Variants of a minibinder against an ABC transporter domain

A tryptophan in a loop, directly after three leucines and a proline, was the most distinctive residue of the site examined on the target, an ABC transporter domain-containing protein from Pseudomonadota. The binder was a 64-residue minibinder with three helices. All structures and outcomes were computed rather than measured, with effects on binding inferred from predicted models of the complex.

Target sequence: MNDVPGPAAAPPAPAIQVCDAAIGFGGRLLFSALSMQAPGGMTTCLLGPSGVGKSSLLRLIAGLLAGTGTVTADDGKPLSGRIAWMGQQDLLLPWASVLENVTLGVTLRGGRVGATERARAMALLNNVGLGDRAGDRPDALSGGMRQRAALARTLFEDRPIVLMDEPFSALDAITRLDMQDLAARLLCDRTVIMVTHDPMEALRLGHQVLVLTGSPARLSTPLTPAGDTPRPPDQHALLTQQGELLSRLRGGETAV

Starting binder sequence: MLTDELQLFEYAYVTSKGKEMVKNALRLLKKFKDKKEALEFYEAVKEEYGSENKYVKALKKELE

The two are predicted to dock like this:
Amino acid sequence: MNDVPGPAAAPPAPAIQVCDAAIGFGGRLLFSALSMQAPGGMTTCLLGPSGVGKSSLLRLIAGLLAGTGTVTADDGKPLSGRIAWMGQQDLLLPWASVLENVTLGVTLRGGRVGATERARAMALLNNVGLGDRAGDRPDALSGGMRQRAALARTLFEDRPIVLMDEPFSALDAITRLDMQDLAARLLCDRTVIMVTHDPMEALRLGHQVLVLTGSPARLSTPLTPAGDTPRPPDQHALLTQQGELLSRLRGGETAV
Amino acid sequence: MLTDELQLFEYAYVTSKGKEMVKNALRLLKKFKDKKEALEFYEAVKEEYGSENKYVKALKKELE
């Protein structure tokens, strides 16, 4: 939980190291000998064409898919129990209030949502601009409001590692920019790996950007855009870098 | 895209990993009105994760 004061308040989120990862299906390799690092407390964006393996890599890191290789944290502790997940669909339970959706993880763990959990959930709902909507059902929310509720639910877990699988891809361009701004602020200091197909999203939010292309897929040399996130979308350097990333995605250029 | 049921399962697996996970996710889904619906959910989970996955096996046991 980032309710701890100031920059000296919490230990840094761990870096994640993937070493020599391989996943294949039916004798066909998606990737092999794939290594990467997600720096601690920073957002790593992973780009790639459909079907290249970026969601599979994310699921391997999450422990949802079996593969070879190792996934470790630089503090020597397991990743299990330290991950919050946000997928492409908001998955808000339609019979539950927004507040009940935010506290979903407590219920899934078999716990009870008491006053402490409700207060934390309300604080998060206020942070995403939904404080007046806690009692609503999801069908009363716009698509952007539903994604804000899903983000609050993700943050409620108070985990140092956040894995996101195309979290904003279904939103219109203006709503997506708003959600990107919100996410950059609220995910500050966590170790984030975000799968996206949108080069500008990666450049706005990523402290590191990796491109996964080819068959079997390989990772590019990392791009580390300058400046604090979220970066303004009209920044000239980002527009130039967007062209470069789009070319890599279209051309299938491989990296190390 | 996975169905809403499968994506809720992934969320539960990553965030709440443990022996209670499948039972609590099933309870929350509230979509299971009969055995046919539950079996359809199981088949979708099995297709995605494989029959040898331990949580797929646990789900099968809960539905039997």
């Amino acid at each position: 939980m980032n309710d701890v004061p100031g920059p000296a308040a919490a230990p840094p989120a761990p870096a994640i190291q993937v070493c020599d990862a391989a996943i294949g299906f039916g004798g066909r390799l998606l990737f092999s000998a794939l290594s990467m690092q997600a720096p601690g407390g920073m957002t790593t964006c992973l780009l790639g064409p459909s079907g290249v393996g970026k969601s599979s890599l994310l699921r391997l890191i999450a422990g949802l898919l079996a593969g070879t290789g190792t996934v470790t944290a630089d503090d020597g502790k397991p990743l299990s129990g330290r991950i919050a997940w946000m997928g492409q669909q908001d998955l808000l339970l339609p019979w539950a209030s927004v507040l009940e959706n935010v506290t979903l993880g407590v219920t899934l763990r078999g716990g009870r949502v008491g006053a402490t959990e409700r207060a934390r959930a309300m604080a998060l709902l206020n942070n995403v601009g939904l404080g007046d909507r806690a009692g609503d059902r999801p069908d009363a929310l716009s698509g952007g409001m539903r994604q804000r509720a899903a983000l609050a639910r993700t943050l409620f877990e108070d985990r140092p590692i956040v894995l996101m699988d195309e979290p904003f891809s279904a939103l219109d361009a203006i709503t997506r920019l708003d959600m990107q701004d919100l996410a950059a602020r609220l995910l500050c200091d966590r170790t984030v790996i975000m799968v996206t197909h949108d080069p500008m999203e990666a450049l706005r939010l990523g402290h590191q950007v990796l491109v996964l292309t080819g068959s079997p897929a390989r990772l590019s040399t990392p791009l580390t855009p300058a400046g604090d996130t979220p970066r303004p979308p009209d920044q000239h350097a980002l527009l130039t870098q967007q062209g470069e990333l789009l070319s890599r995605l279209r051309g299938g250029e491989t990296a190390v | 895209m996975l169905t809403d049921e499968l994506q809720l399962f992934e969320y539960a697996y990553v965030t709440s990993k443990g022996k209670e996970m499948v039972k609590n996710a099933l309870r929350l889904l509230k979509k299971f009105k009969d055995k046919k619906e539950a079996l359809e959910f199981y088949e979708a989970v099995k297709e995605e994760y494989g029959s040898e996955n331990k949580y797929v096996k646990a789900l099968k046991k809960e539905l039997e």

Each step applied one or two replacements to the current lead, the highest-ranked binder up to that point. Step 1 made V14W+T15W in the first helix of the starting design, which had no reliable placement on the target, so neither old residue had assignable contacts. Predicted affinity fell, and the pair was dropped. Tryptophan offers a large surface for burial, but two adjacent ones did not give the binder a defined position.

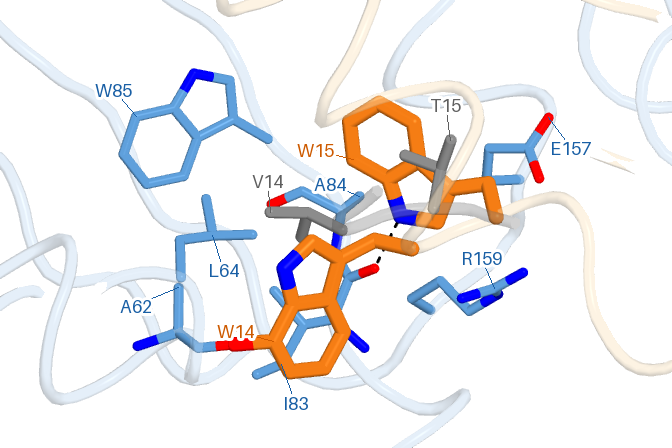
V14W+T15W with target A62, L64, I83, W85, E157 and R159, showing old side chains in gray, new ones in orange and target residues in blue. Dashes in these pictures mark polar contacts in a single prediction; a bond that most other predictions lack is treated as absent in the text.

Step 2 introduced L29P in the second helix, at a leucine with no established target partner. By the model, the variant was about as likely to bind as the starting design, which remained the current lead. Proline usually disrupts a helix, but such a cost may have been hard to see when neither design docked convincingly.

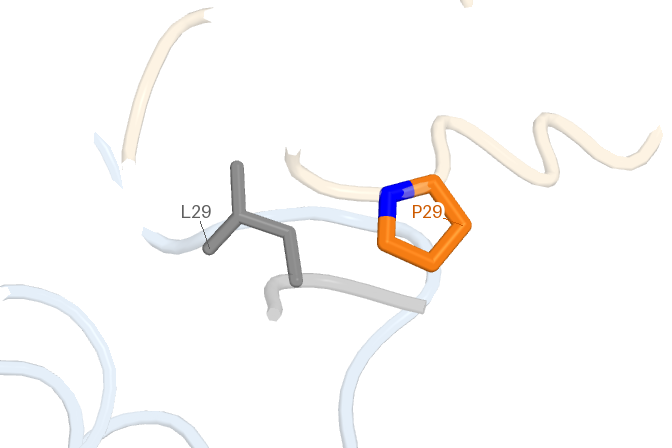
L29P, with the old binder overlaid on the new pose and no target residue near enough to draw.

Step 3 combined Q7Y+Y11Q in the first helix, where the contacts of both old residues were unknown. The modelled interface deteriorated, and neither replacement was kept. The exchange preserved the composition while moving the aromatic ring by one helical turn. The complex remained uncertain, so the loss could not be traced to either position.

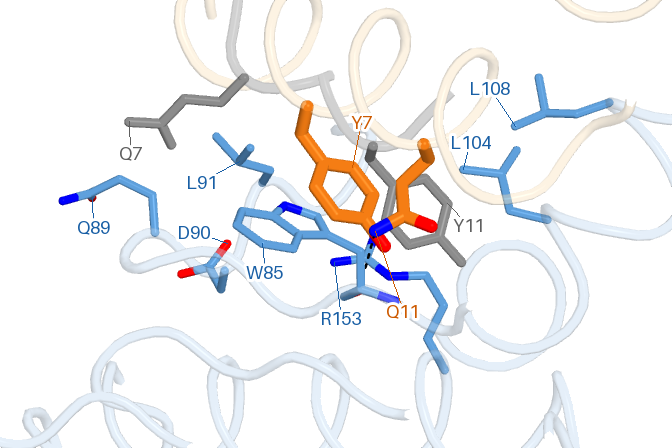
Q7Y+Y11Q with target W85, Q89, D90, L91, L104, L108 and R153.

Step 4 tested K30E, reversing the charge of a loop lysine that had no dependable contacts. Predicted affinity was essentially unchanged, and the current lead stood. The glutamate could not be placed against the target either, which left any charge preference at this position unresolved.

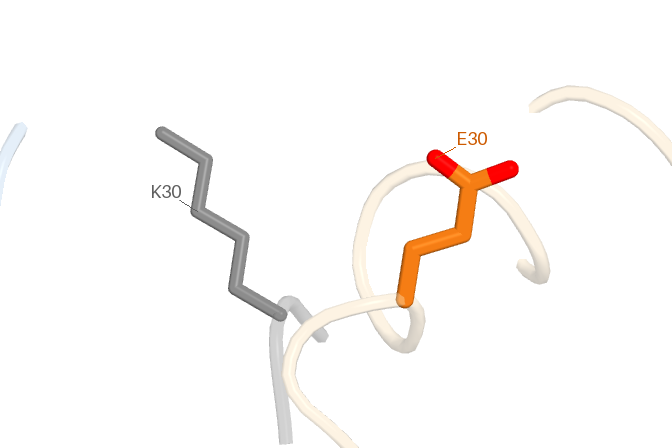
K30E, with the old binder superposed on the new pose and no target residue within drawing range.

In step 5, E10L+Y49R altered the first and third helices, at a glutamate and a tyrosine whose partners were undetermined. The model rated this variant less likely to bind, and it was set aside. Both replacements made the net charge more positive, but no trustworthy pose emerged to explain the result.

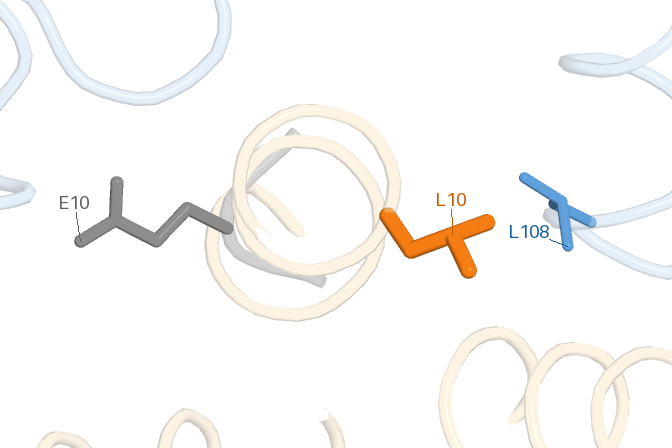
E10L with target L108, the old binder overlaid on the new pose.

Step 6 made E10L+V14A, changing two residues a turn apart in the first helix, again without known contacts. Predicted affinity declined relative to the starting design, which was retained. Leucine and alanine both suit a helix, yet the binder's position stayed undefined, suggesting that helix-forming tendency alone was not enough.

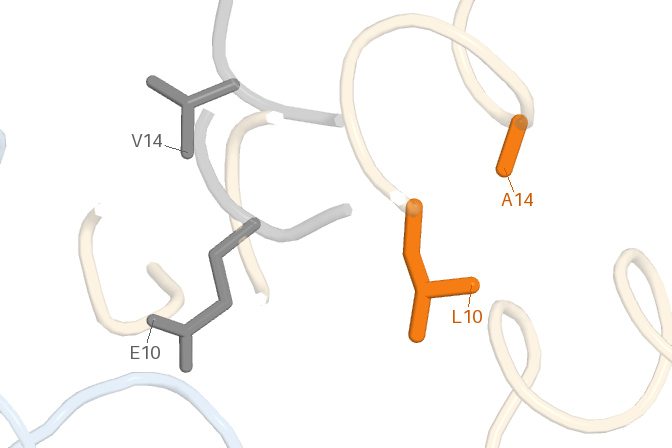
E10L+V14A, with the old binder laid over the new pose and no target residue close enough to show.

Step 7 exchanged two amide side chains of unassigned role for leucines, through Q7L+N24L in the first and second helices. The modelled interface neither improved nor deteriorated appreciably, and the pair was not carried forward. The extra hydrophobic surface did not settle the binder on any one site.

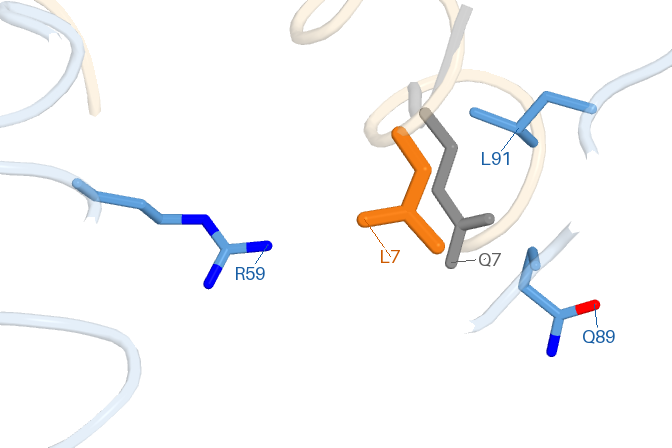
Q7L with target R59, Q89 and L91.

Step 8 applied L2K+E10N to a leucine in the N-terminal loop and the first-helix glutamate, neither of which had defined contacts. Predicted affinity rose sharply, and the variant became the current lead. The binder now adopted a well-defined pose, in which its N10 packed against target L64 while its K2 made no consistent target contact. A short, neutral amide may have suited the neighborhood of that leucine better than a carboxylate did. Charge removal was unlikely to be the whole explanation, since both variants containing E10L had ranked lower, although each carried a second change. No variant separated L2K from E10N, so the gain belonged to the pair.

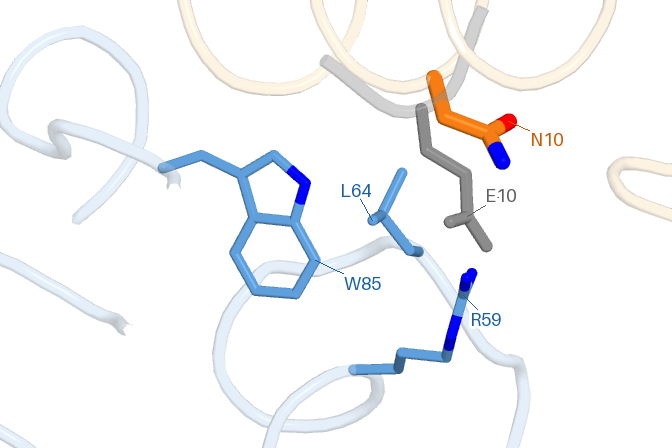
E10N with target R59, L64 and W85.

Step 9 made Y13F, removing the hydroxyl from a first-helix tyrosine that rested against target L64. The variant was far less likely to bind, by the model, and was discarded. It no longer had a reliable pose. Phenylalanine should have been capable of similar packing, and the tyrosine had shown no hydrogen bond to the target, so the contacts did not explain this sensitivity.

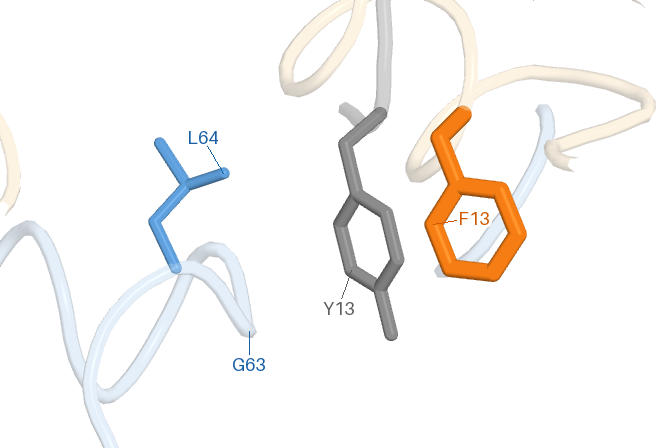
Y13F with target G63 and L64.

Step 10 introduced Y11I in the same helix, where the tyrosine lay against target W85, L91, L104 and L108. Predicted affinity fell steeply, so the tyrosine was kept. With isoleucine, the binder could not be positioned with confidence. The shorter, branched side chain probably could not span this broad hydrophobic patch as the aromatic ring had.

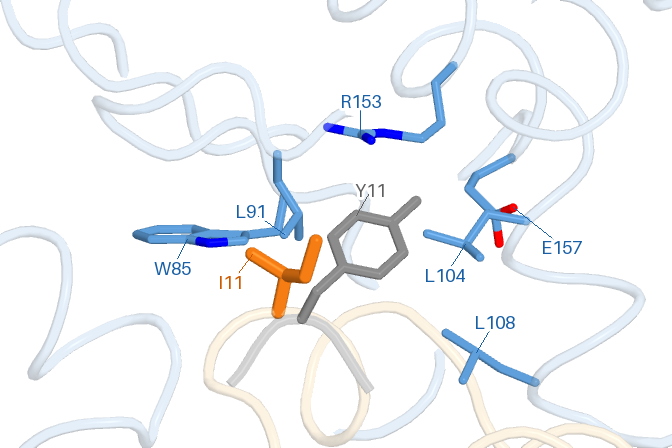
Y11I overlaid on the earlier design's pose, with target W85, L91, L104, L108, R153 and E157.

Step 11 paired A25V+L28I in the second helix. Binder A25 had only grazed target L108, whereas binder L28 had packed against target L93, L104, T107 and L108 and formed a backbone hydrogen bond to target W95. The modelled interface improved, and both replacements entered the current lead. The valine still made only marginal contact with target L108, and the isoleucine kept its predecessor's interactions except that with target L93. No new contact accounted for the gain. The two beta-branched side chains may have adjusted how the helix fitted, but their separate contributions were unknown.

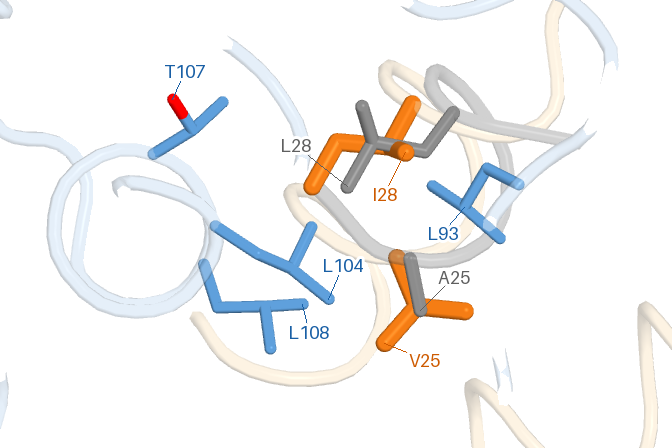
A25V+L28I with target L93, L104, T107 and L108.

Step 12 tested Q7I+V14W in the first helix, where the glutamine had touched target Q89 and the valine had sat among target A62, L64, I83 and W85. The modelled interface deteriorated markedly, leaving the current lead in place. The isoleucine reached target L91 and P94, but the tryptophan retained only target L64 and W85. Contacts also shifted elsewhere: binder D4 gained packing with target P94 and W95, binder L8 moved from target L108 to L93, and binder N10 and Y11 lost target L64 and W85, respectively. An indole too large for the valine's niche may have displaced the helix. That would agree with step 1, although neither step tested V14W alone.

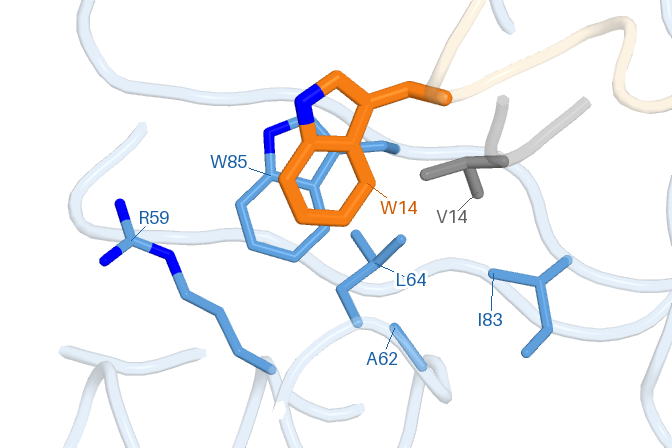
V14W with target R59, A62, L64, I83 and W85.

Step 13 made Y11D+K17T. In the current lead, binder Y11 contacted target W85, L91, L104, L108 and R153, while binder K17, in the loop after the first helix, just brushed target S80. The model judged the variant much less likely to bind, and it was not retained. No dependable pose remained. Exchanging a ring for a carboxylate in a largely nonpolar patch was the likelier cause, consistent with the cost of losing that ring in step 10, though an effect of K17T could not be excluded.

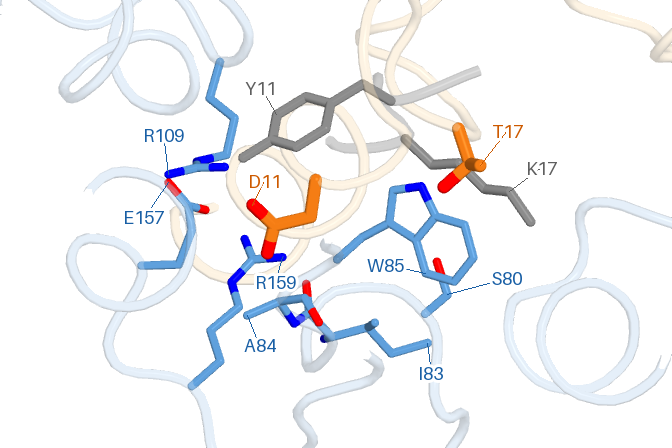
Y11D+K17T superposed on the earlier design's pose, with target S80, I83, W85, R109, E157 and R159.

Step 14 introduced D4I near the start of the first helix, where the aspartate had made only glancing contact with target L91 and P94. Predicted affinity rose, and this variant took over as the current lead. The isoleucine packed against target L91, L93, P94 and W95, probably because a nonpolar side chain could cover that loop without the cost of stripping water from a charge. Binder M1 also gained packing with target Q89, and binder K2 formed a backbone hydrogen bond to the same residue. The gain came even though binder K2 now lay near the like charge of target R59 and binder S16 lost its contact with target L108.

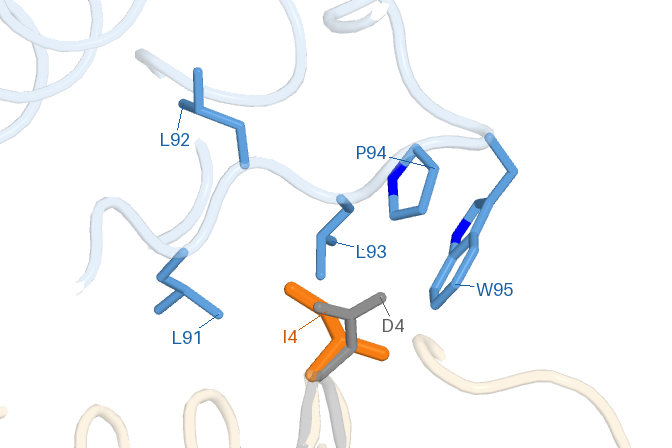
D4I with target L91, L92, L93, P94 and W95.

Step 15 combined A12I+K30Y, replacing a first-helix alanine that lay against target L108 and a loop lysine at the fringe of target W95. A large fall in predicted affinity followed, and the pair was rejected. The binder again lacked a credible placement. Isoleucine may have been too bulky where a methyl group already met the target, but the tyrosine could also have contributed.

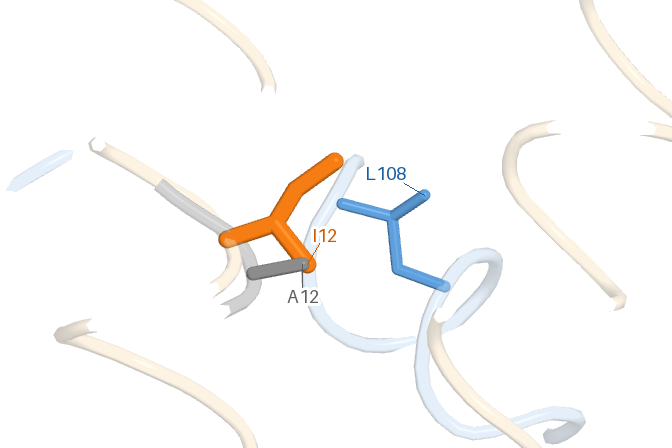
A12I with target L108.

The best design overall was the variant from step 14, carrying L2K+D4I+E10N+A25V+L28I. Its interface was predicted with confidence, and by the model it was far more likely to bind than the starting design.

Final binder sequence: MKTIELQLFNYAYVTSKGKEMVKNVLRILKKFKDKKEALEFYEAVKEEYGSENKYVKALKKELE

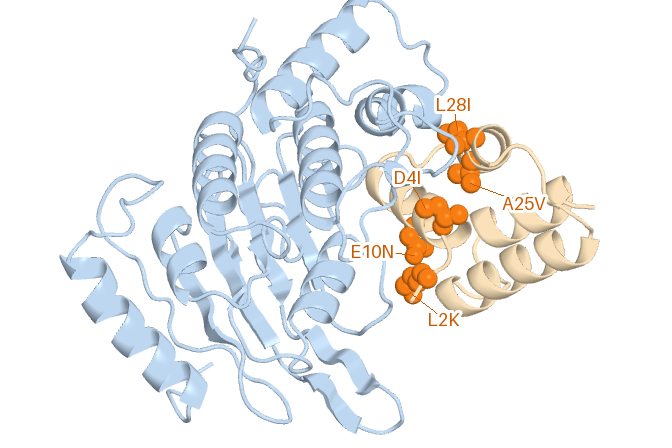
The whole final complex, with the target in pale blue, the binder in pale orange and side chains that differ from the start as orange spheres.

Taken together, the predictions favored a binder that covered the target's hydrophobic surface with closely fitted side chains. On the binder's first helix, this meant isoleucine at position 4 against the target loop from L91 to W95, tyrosine at 11 across target W85, L91, L104 and L108, and a compact valine at 14 among target A62, L64, I83 and W85. Beside target L64, they favored tyrosine at binder position 13 and asparagine at 10, the latter tested only with lysine at 2. On the second helix, isoleucine at 28, paired with valine at 25, covered target L104, T107 and L108.

Polar contacts, none tested in isolation, completed the modelled interface. Binder Q7 and N24 hydrogen-bonded to the backbone of target L91 and L108, respectively, the backbone of binder T15 to target R109 and R159, and binder S16 to target R109, while binder E48 formed a salt bridge with target R59. The predictions disfavored aspartate at binder position 4, loss of the ring at 11 and loss of the hydroxyl at 13. On the weaker evidence of paired replacements, they also disfavored added bulk at positions 12 and 14.